# An antibody against the pocket and loops of an NTF2 family protein

The surface this antibody covers has a pocket lined with aromatic and acidic side chains, a glycine-rich loop beside it, and a stretch of exposed sheet. It belongs to a nuclear transport factor 2 family protein from Streptacidiphilus.

Target sequence: MNSSPGHPPDTLLPTPVRRLLDAVDRGDSDAFAELFGTDGVVDDWGRVFVGREQVRDWSDREFLGLNGRLTVHRWSTQPPPVLIVTIGTDGGYNGPSTLTFTLSPDGEGIDRMAMTD

Starting antibody Fv: VH: QVQLVQSGAEVKKPGSSVKVSCKASGGSFSSNPISWVRQAPGQGLEWMGGIIPLIDTTNYAQKFQGRVTITADESTSTAYMELSSLRSEDTAVYYCARTRVGFDLGNALAIWGQGTMVTVSS VL: DIQMTQSPSTLSASVGDRVTITCRASQSGGNNLAWYQQKPGKAPKLLIYKASSLASGVPSRFSGSGSGTEFTLTISSLQPDDFATYYCQQFKGGLYTFGGGTKVEIK

Predicted complex (target, then binder):
Amino acid sequence: MNSSPGHPPDTLLPTPVRRLLDAVDRGDSDAFAELFGTDGVVDDWGRVFVGREQVRDWSDREFLGLNGRLTVHRWSTQPPPVLIVTIGTDGGYNGPSTLTFTLSPDGEGIDRMAMTD
Amino acid sequence: QVQLVQSGAEVKKPGSSVKVSCKASGGSFSSNPISWVRQAPGQGLEWMGGIIPLIDTTNYAQKFQGRVTITADESTSTAYMELSSLRSEDTAVYYCARTRVGFDLGNALAIWGQGTMVTVSS
Amino acid sequence: DIQMTQSPSTLSASVGDRVTITCRASQSGGNNLAWYQQKPGKAPKLLIYKASSLASGVPSRFSGSGSGTEFTLTISSLQPDDFATYYCQQFKGGLYTFGGGTKVEIK
Repeated sequence: MNSSPGHPPDTLLPTPVRRLLDAVDRGDSDAFAELFGTDGVVDDWGRVFVGREQVRDWSDREFLGLNGRLTVHRWSTQPPPVLIVTIGTDGGYNGPSTLTFTLSPDGEGIDRMAMTD
Repeated sequence: QVQLVQSGAEVKKPGSSVKVSCKASGGSFSSNPISWVRQAPGQGLEWMGGIIPLIDTTNYAQKFQGRVTITADESTSTAYMELSSLRSEDTAVYYCARTRVGFDLGNALAIWGQGTMVTVSS
Repeated sequence: DIQMTQSPSTLSASVGDRVTITCRASQSGGNNLAWYQQKPGKAPKLLIYKASSLASGVPSRFSGSGSGTEFTLTISSLQPDDFATYYCQQFKGGLYTFGGGTKVEIK
């Protein structure tokens, strides 16, 4: 498990995970949701949102629409990619999470982002 | 069912320290922040600080900075609060409490221990 | 430092009354505000989270409203079980801040 304040230094995260972090930094729910495929999933401790539209709506309601922020503490480049983060929002959830990513077969998108302990 | 069980009541002399334990059962220990809140007799609730075991992060209320130490032992699912240089004004019930996790949830303290009475008297 | 001003500090009411308690924060934490009920000798019990969401098992006569810096807890028809002390609490920047409490007494 690697660690760094803020973004991972010099460690190459898979492109869609890096783009997801960039979209979060900009507060861009459309860019965030675009990284997911038509069947791509956000799994919020078992609350599941399927497809780009539901992911965008969830982000607008509960994440980036609340000024959502991620601070990365630790990460793994071994499949599956994992980030240990603090999640910040204005009025929603604020606290730690483990983000686990399942990438699309071509490595260009996200099939699943799961938030767990 | 998530429960927080605290150590028993203590009587302490001024100038000493007290260490209260809070054992969690049910649910995950590592991701849920654990906070410590005290209440002097007849007084309101006062947040002292908390720990997030997953990221090894502690936060303390300014009033207690320098006197309180909050730690966690993941192997026993137990959090600890140690208050040093005790004074009679530290006589209170000390609670541990936990949040729930999920994007649709805030940071409310949903689960509370039973409380630990600490009496500081000469 | 955030301060929470809760009013009134004491409230006398009869069964059936509508009870309103207010809480003002010195800085906005958005809607990340909670309300707790506490009876003597017992730990606080969560009533409301995120300003207006009812916690599991809490009777529907309890409601919360407000946002930003001004918040209200309402009991629509006070029941005997509701005579207790109520606290608001804000979360902001990793810190919890409680209001001073409102004791609801039988009249």

Every structure and binding outcome here comes from prediction, with nothing measured. Numbering runs sequentially along each chain. Antibody residues are labeled heavy or light, and unlabeled residues belong to the target. Each round modifies the current lead, initially the starting design, and is compared with it.

## The heavy-chain loops

Round 1 makes heavy S30→R in CDR-H1, where the serine has no lasting contact with the target. The variant is predicted to bind much worse and is dropped. The arginine finds no steady partner either, so the contacts leave the loss unexplained.

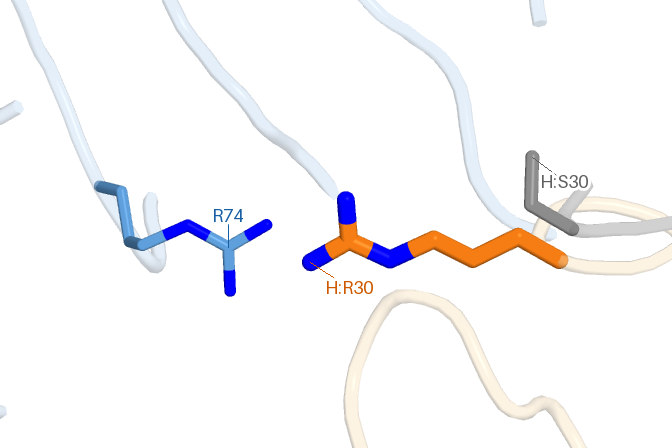
Heavy S30→R near R74, with the old side chain gray, the new one orange and the target's residues blue. Throughout, dashed lines are the polar contacts of just the one model drawn; the text follows the consensus of the predictions, so the two can differ.

Round 2 tries heavy G102→F in CDR-H3, at a glycine that only grazes D44, W45 and Y93. The calculation strongly disfavors it and cannot place the antibody reliably. A phenyl ring may not fit here, or the loop may need glycine's backbone flexibility.

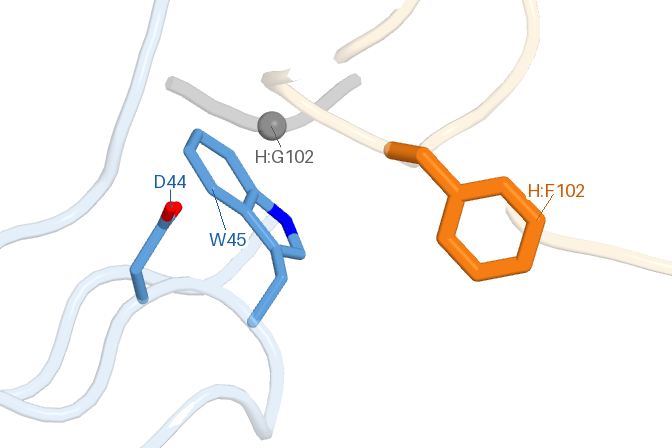
Heavy G102→F beside D44 and W45, with the variant laid onto the earlier pose.

Round 3 combines heavy D104→Y + heavy N107→M. The aspartate forms a salt bridge with R47 while sitting close to the like-charged D44, and the asparagine hydrogen-bonds to N94 and its backbone. The pair comes out far behind in the prediction, with no dependable pose. Neither replacement can reproduce the original polar interactions, though either could be responsible.

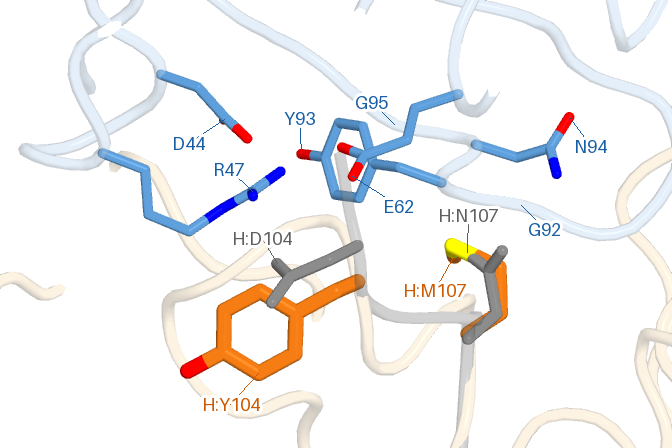
Heavy D104→Y + heavy N107→M laid onto the earlier pose, with D44, R47, E62 and the loop around N94.

## In and around the aromatic pocket

Round 4 brings heavy V101→L + light G30→Y. The valine rests against W45 and Y93, while the glycine, in CDR-L1, has no steady partner. This design is predicted to bind better and becomes the current lead.

The leucine keeps both aromatic neighbors, and the tyrosine reaches D90. Elsewhere, heavy S28 stops resting on D117, and heavy N107 gives up a hydrogen bond to N94 while keeping the one to its backbone. Extra buried surface plausibly outweighs those losses, but the credit cannot be divided between the changes.

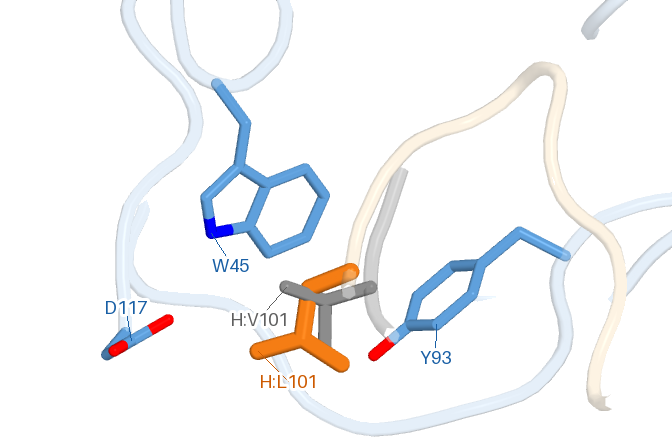
Heavy V101→L with W45, Y93 and D117.

Round 5 tests heavy F103→Y + light N31→H. The phenylalanine fills the pocket formed by D44, W45, W58, E62, F63, I87 and M115, and its backbone hydrogen-bonds to D44. The asparagine just brushes G91. Together the changes are expected to hurt badly, and the modelled placement becomes uncertain. Burying an added hydroxyl could be costly, although the histidine may contribute too.

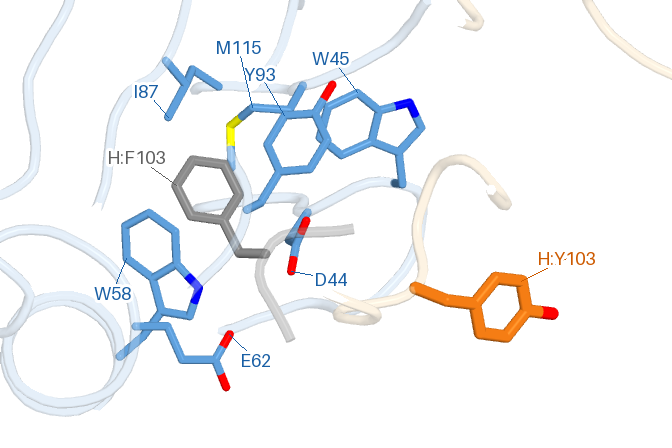
Heavy F103→Y laid onto the earlier pose, among D44, W45, W58, E62, I87, Y93 and M115.

Round 6 changes the same pocket-filling phenylalanine alone, with heavy F103→M. The calculation favors the methionine, which is carried forward. It preserves the pocket contacts and backbone hydrogen bond and adds Y93, even as heavy D104 comes close to the like-charged E62. A flexible, unbranched side chain probably follows the pocket's shape better than a rigid ring.

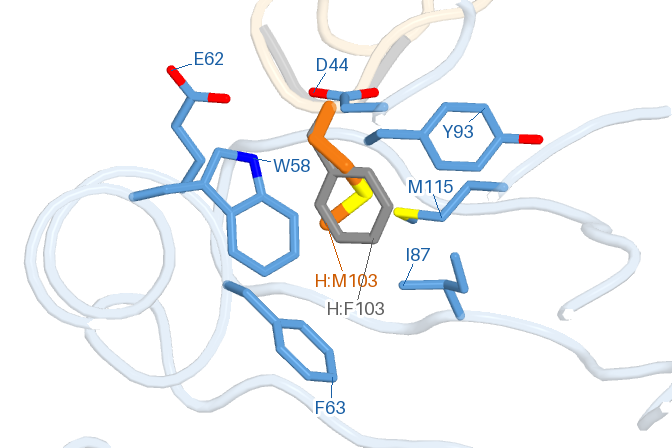
Heavy F103→M among D44, W58, E62, F63, I87, Y93 and M115.

Round 7 makes heavy T99→I + heavy L105→R, at CDR-H3 positions that have no steady target contact in the current lead. The pair scores above it in the prediction, and both changes stay. The isoleucine now leans on Y93, while the arginine has no persistent partner. More nonpolar cover for the tyrosine ring is a reasonable explanation, but neither change is tested alone.

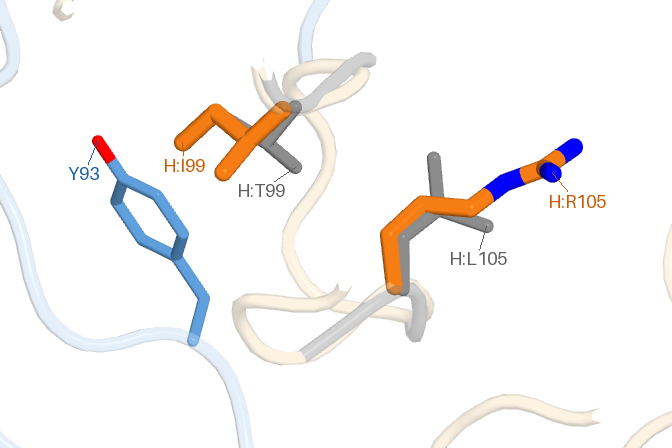
Heavy T99→I + heavy L105→R, shown with Y93.

Round 8 pairs heavy M103→L + heavy D104→S. The methionine at this stage touches D44, W58, E62, F63, I87, Y93 and M115. The aspartate bridges to R47, with a backbone hydrogen bond to E62. Predicted binding is far worse, so the current lead stands.

The leucine gains W45 and a backbone hydrogen bond with Y93 but misses I87, and the serine offers R47 only a hydrogen bond. Light K50 forms a salt bridge with E62, while heavy L54 loses D117 and light F91 loses N94. Poorer pocket filling and the missing charge pair with R47 are both plausible causes.

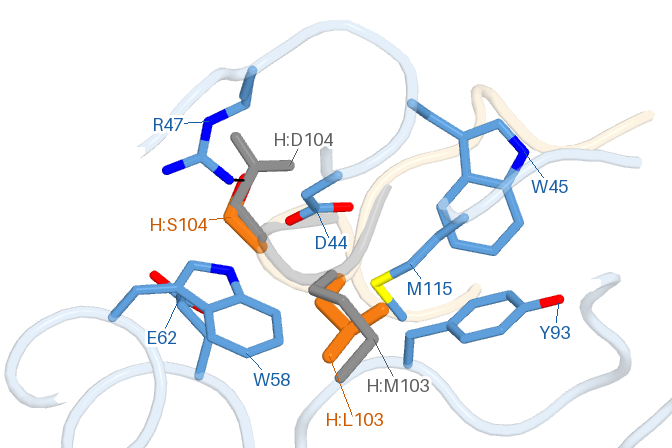
Heavy M103→L + heavy D104→S with D44, W45, R47, W58, E62, Y93 and M115.

## The N94 loop and the neighboring sheet

Round 9 introduces heavy N107→R, where the asparagine lies against N94 and hydrogen-bonds to its backbone. The calculation puts this variant far behind. The arginine retains both interactions, but heavy L54 loses P96, S97 and D117, while heavy S28 and heavy S31 pick up contacts in that area. Accommodating the longer side chain may disturb the fit against the sheet.

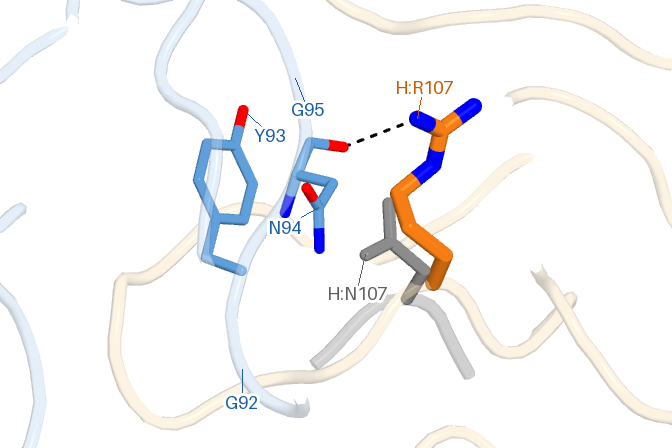
Heavy N107→R beside G92, Y93, N94 and G95.

Round 10 turns to CDR-L3 with light F91→M, replacing a ring that rests on N94. Predicted binding is about the same, and the phenylalanine stays. Methionine covers N94 as well, though light Y30 slips off G91. This contact apparently does not require an aromatic ring.

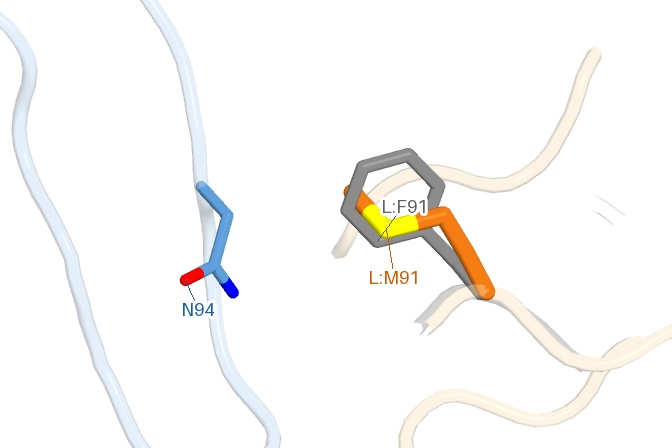
Light F91→M next to N94.

Round 11 applies heavy L54→Q + heavy L101→D. The first leucine, in CDR-H2, lies across I84, P96, S97 and D117 and makes a backbone hydrogen bond to R74. The second sits against W45 and Y93. The combination is heavily disfavored by the calculation, which finds no trustworthy pose. Both changes put polar groups on largely nonpolar patches, where shedding water is likely to be costly, but their effects cannot be separated.

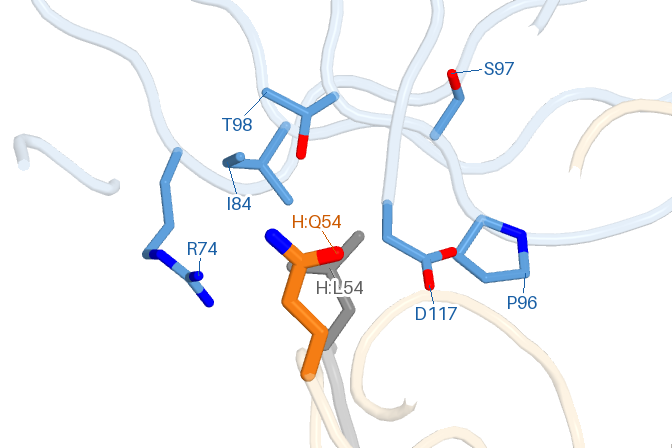
Heavy L54→Q laid onto the earlier pose, with R74, I84, P96, S97, T98 and D117.

## The light-chain rim and the tip of CDR-H3

Round 12 makes light Y30→L, at a tyrosine now touching D90 and G91. The prediction is essentially level, so the current lead is retained. Leucine keeps D90 but not G91, and heavy S31 gains contact with D117. The tyrosine's ring and hydroxyl seem dispensable here.

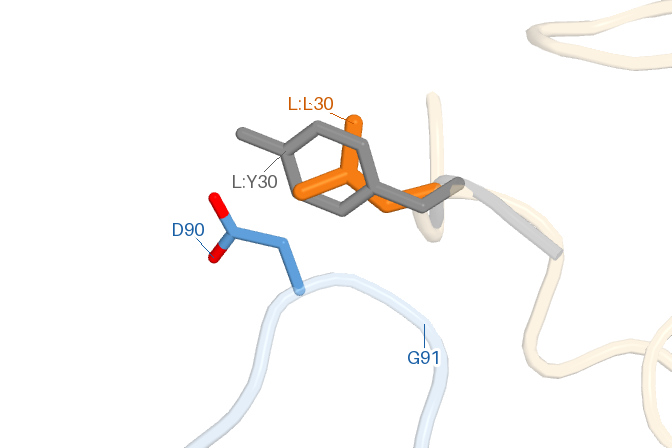
Light Y30→L beside D90 and G91.

Round 13 joins heavy M103→L + light F91→Q, replacing the methionine in the pocket and the ring against N94. The result scores far below the current lead in the calculation. Leucine keeps the backbone hydrogen bond to D44 but no longer nestles against that residue or I87, and glutamine only skims N94. Both designs with leucine at heavy 103 miss I87, suggesting a poorer shape match, although each carries another change.

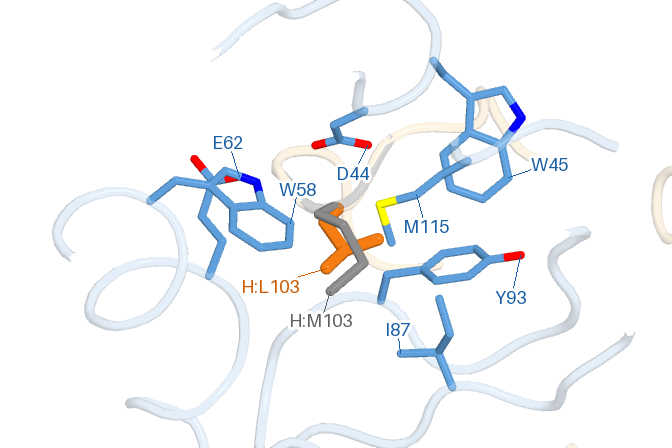
Heavy M103→L among D44, W45, W58, E62, I87, Y93 and M115.

Round 14 tries heavy G102→N + light Y30→I. The glycine lightly touches D44, W45 and Y93, and the tyrosine covers D90 and G91. These changes are expected to hurt greatly and are not kept. The pose shifts, neither new residue holds a steady contact, heavy D104 loses its salt bridge with R47, and heavy L54 leaves D117. Round 2 makes the loss of glycine a likely culprit, but the isoleucine may share the blame.

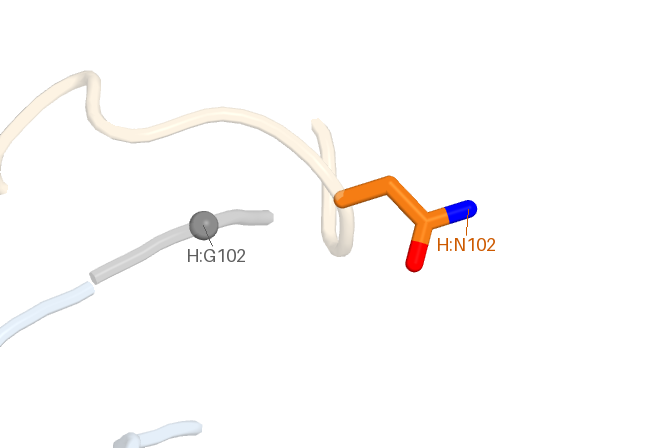
Heavy G102→N with the old binder laid onto the new pose and no target residue close enough to be drawn.

## The assembled interface

The best design overall is the one from round 7, carrying heavy T99→I + heavy V101→L + heavy F103→M + heavy L105→R + light G30→Y. It is predicted to bind far better than the starting antibody, with a confidently modelled interface.

Final sequence: VH: QVQLVQSGAEVKKPGSSVKVSCKASGGSFSSNPISWVRQAPGQGLEWMGGIIPLIDTTNYAQKFQGRVTITADESTSTAYMELSSLRSEDTAVYYCARIRLGMDRGNALAIWGQGTMVTVSS VL: DIQMTQSPSTLSASVGDRVTITCRASQSGYNNLAWYQQKPGKAPKLLIYKASSLASGVPSRFSGSGSGTEFTLTISSLQPDDFATYYCQQFKGGLYTFGGGTKVEIK

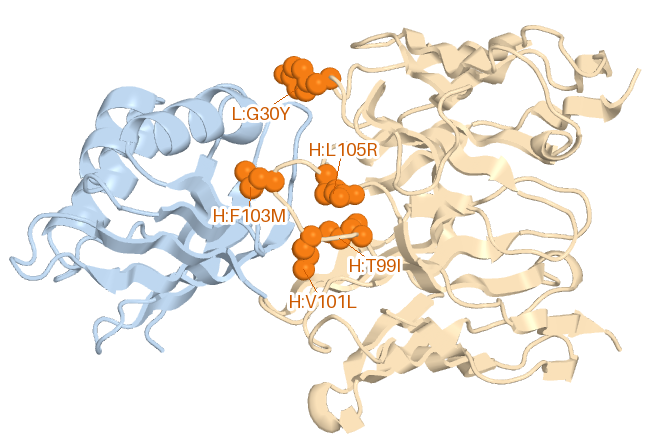
The whole final complex, with the target pale blue, the antibody pale orange and side chains that differ from the start as orange spheres.

## What this target wants

The predictions favor a nonpolar anchor at heavy 103, reaching into the pocket of W58, F63, I87 and M115, with methionine ahead of phenylalanine. Around it, they favor aliphatic side chains at heavy 99 and heavy 101 against Y93, and leucine at heavy 54 on the sheet. The preferred polar partners are aspartate at heavy 104 for R47 and asparagine at heavy 107 for the N94 backbone. The light chain allows some latitude, accepting tyrosine or leucine at light 30 and phenylalanine or methionine at light 91.

The clearest things to avoid, each disfavored on its own, are phenylalanine in place of heavy G102 and arginine at heavy 30 or heavy 107. On the weaker evidence of paired changes, the predictions also discourage tyrosine or leucine at heavy 103, removing the charge at heavy 104, and polar replacements for heavy L54, heavy L101 or light F91.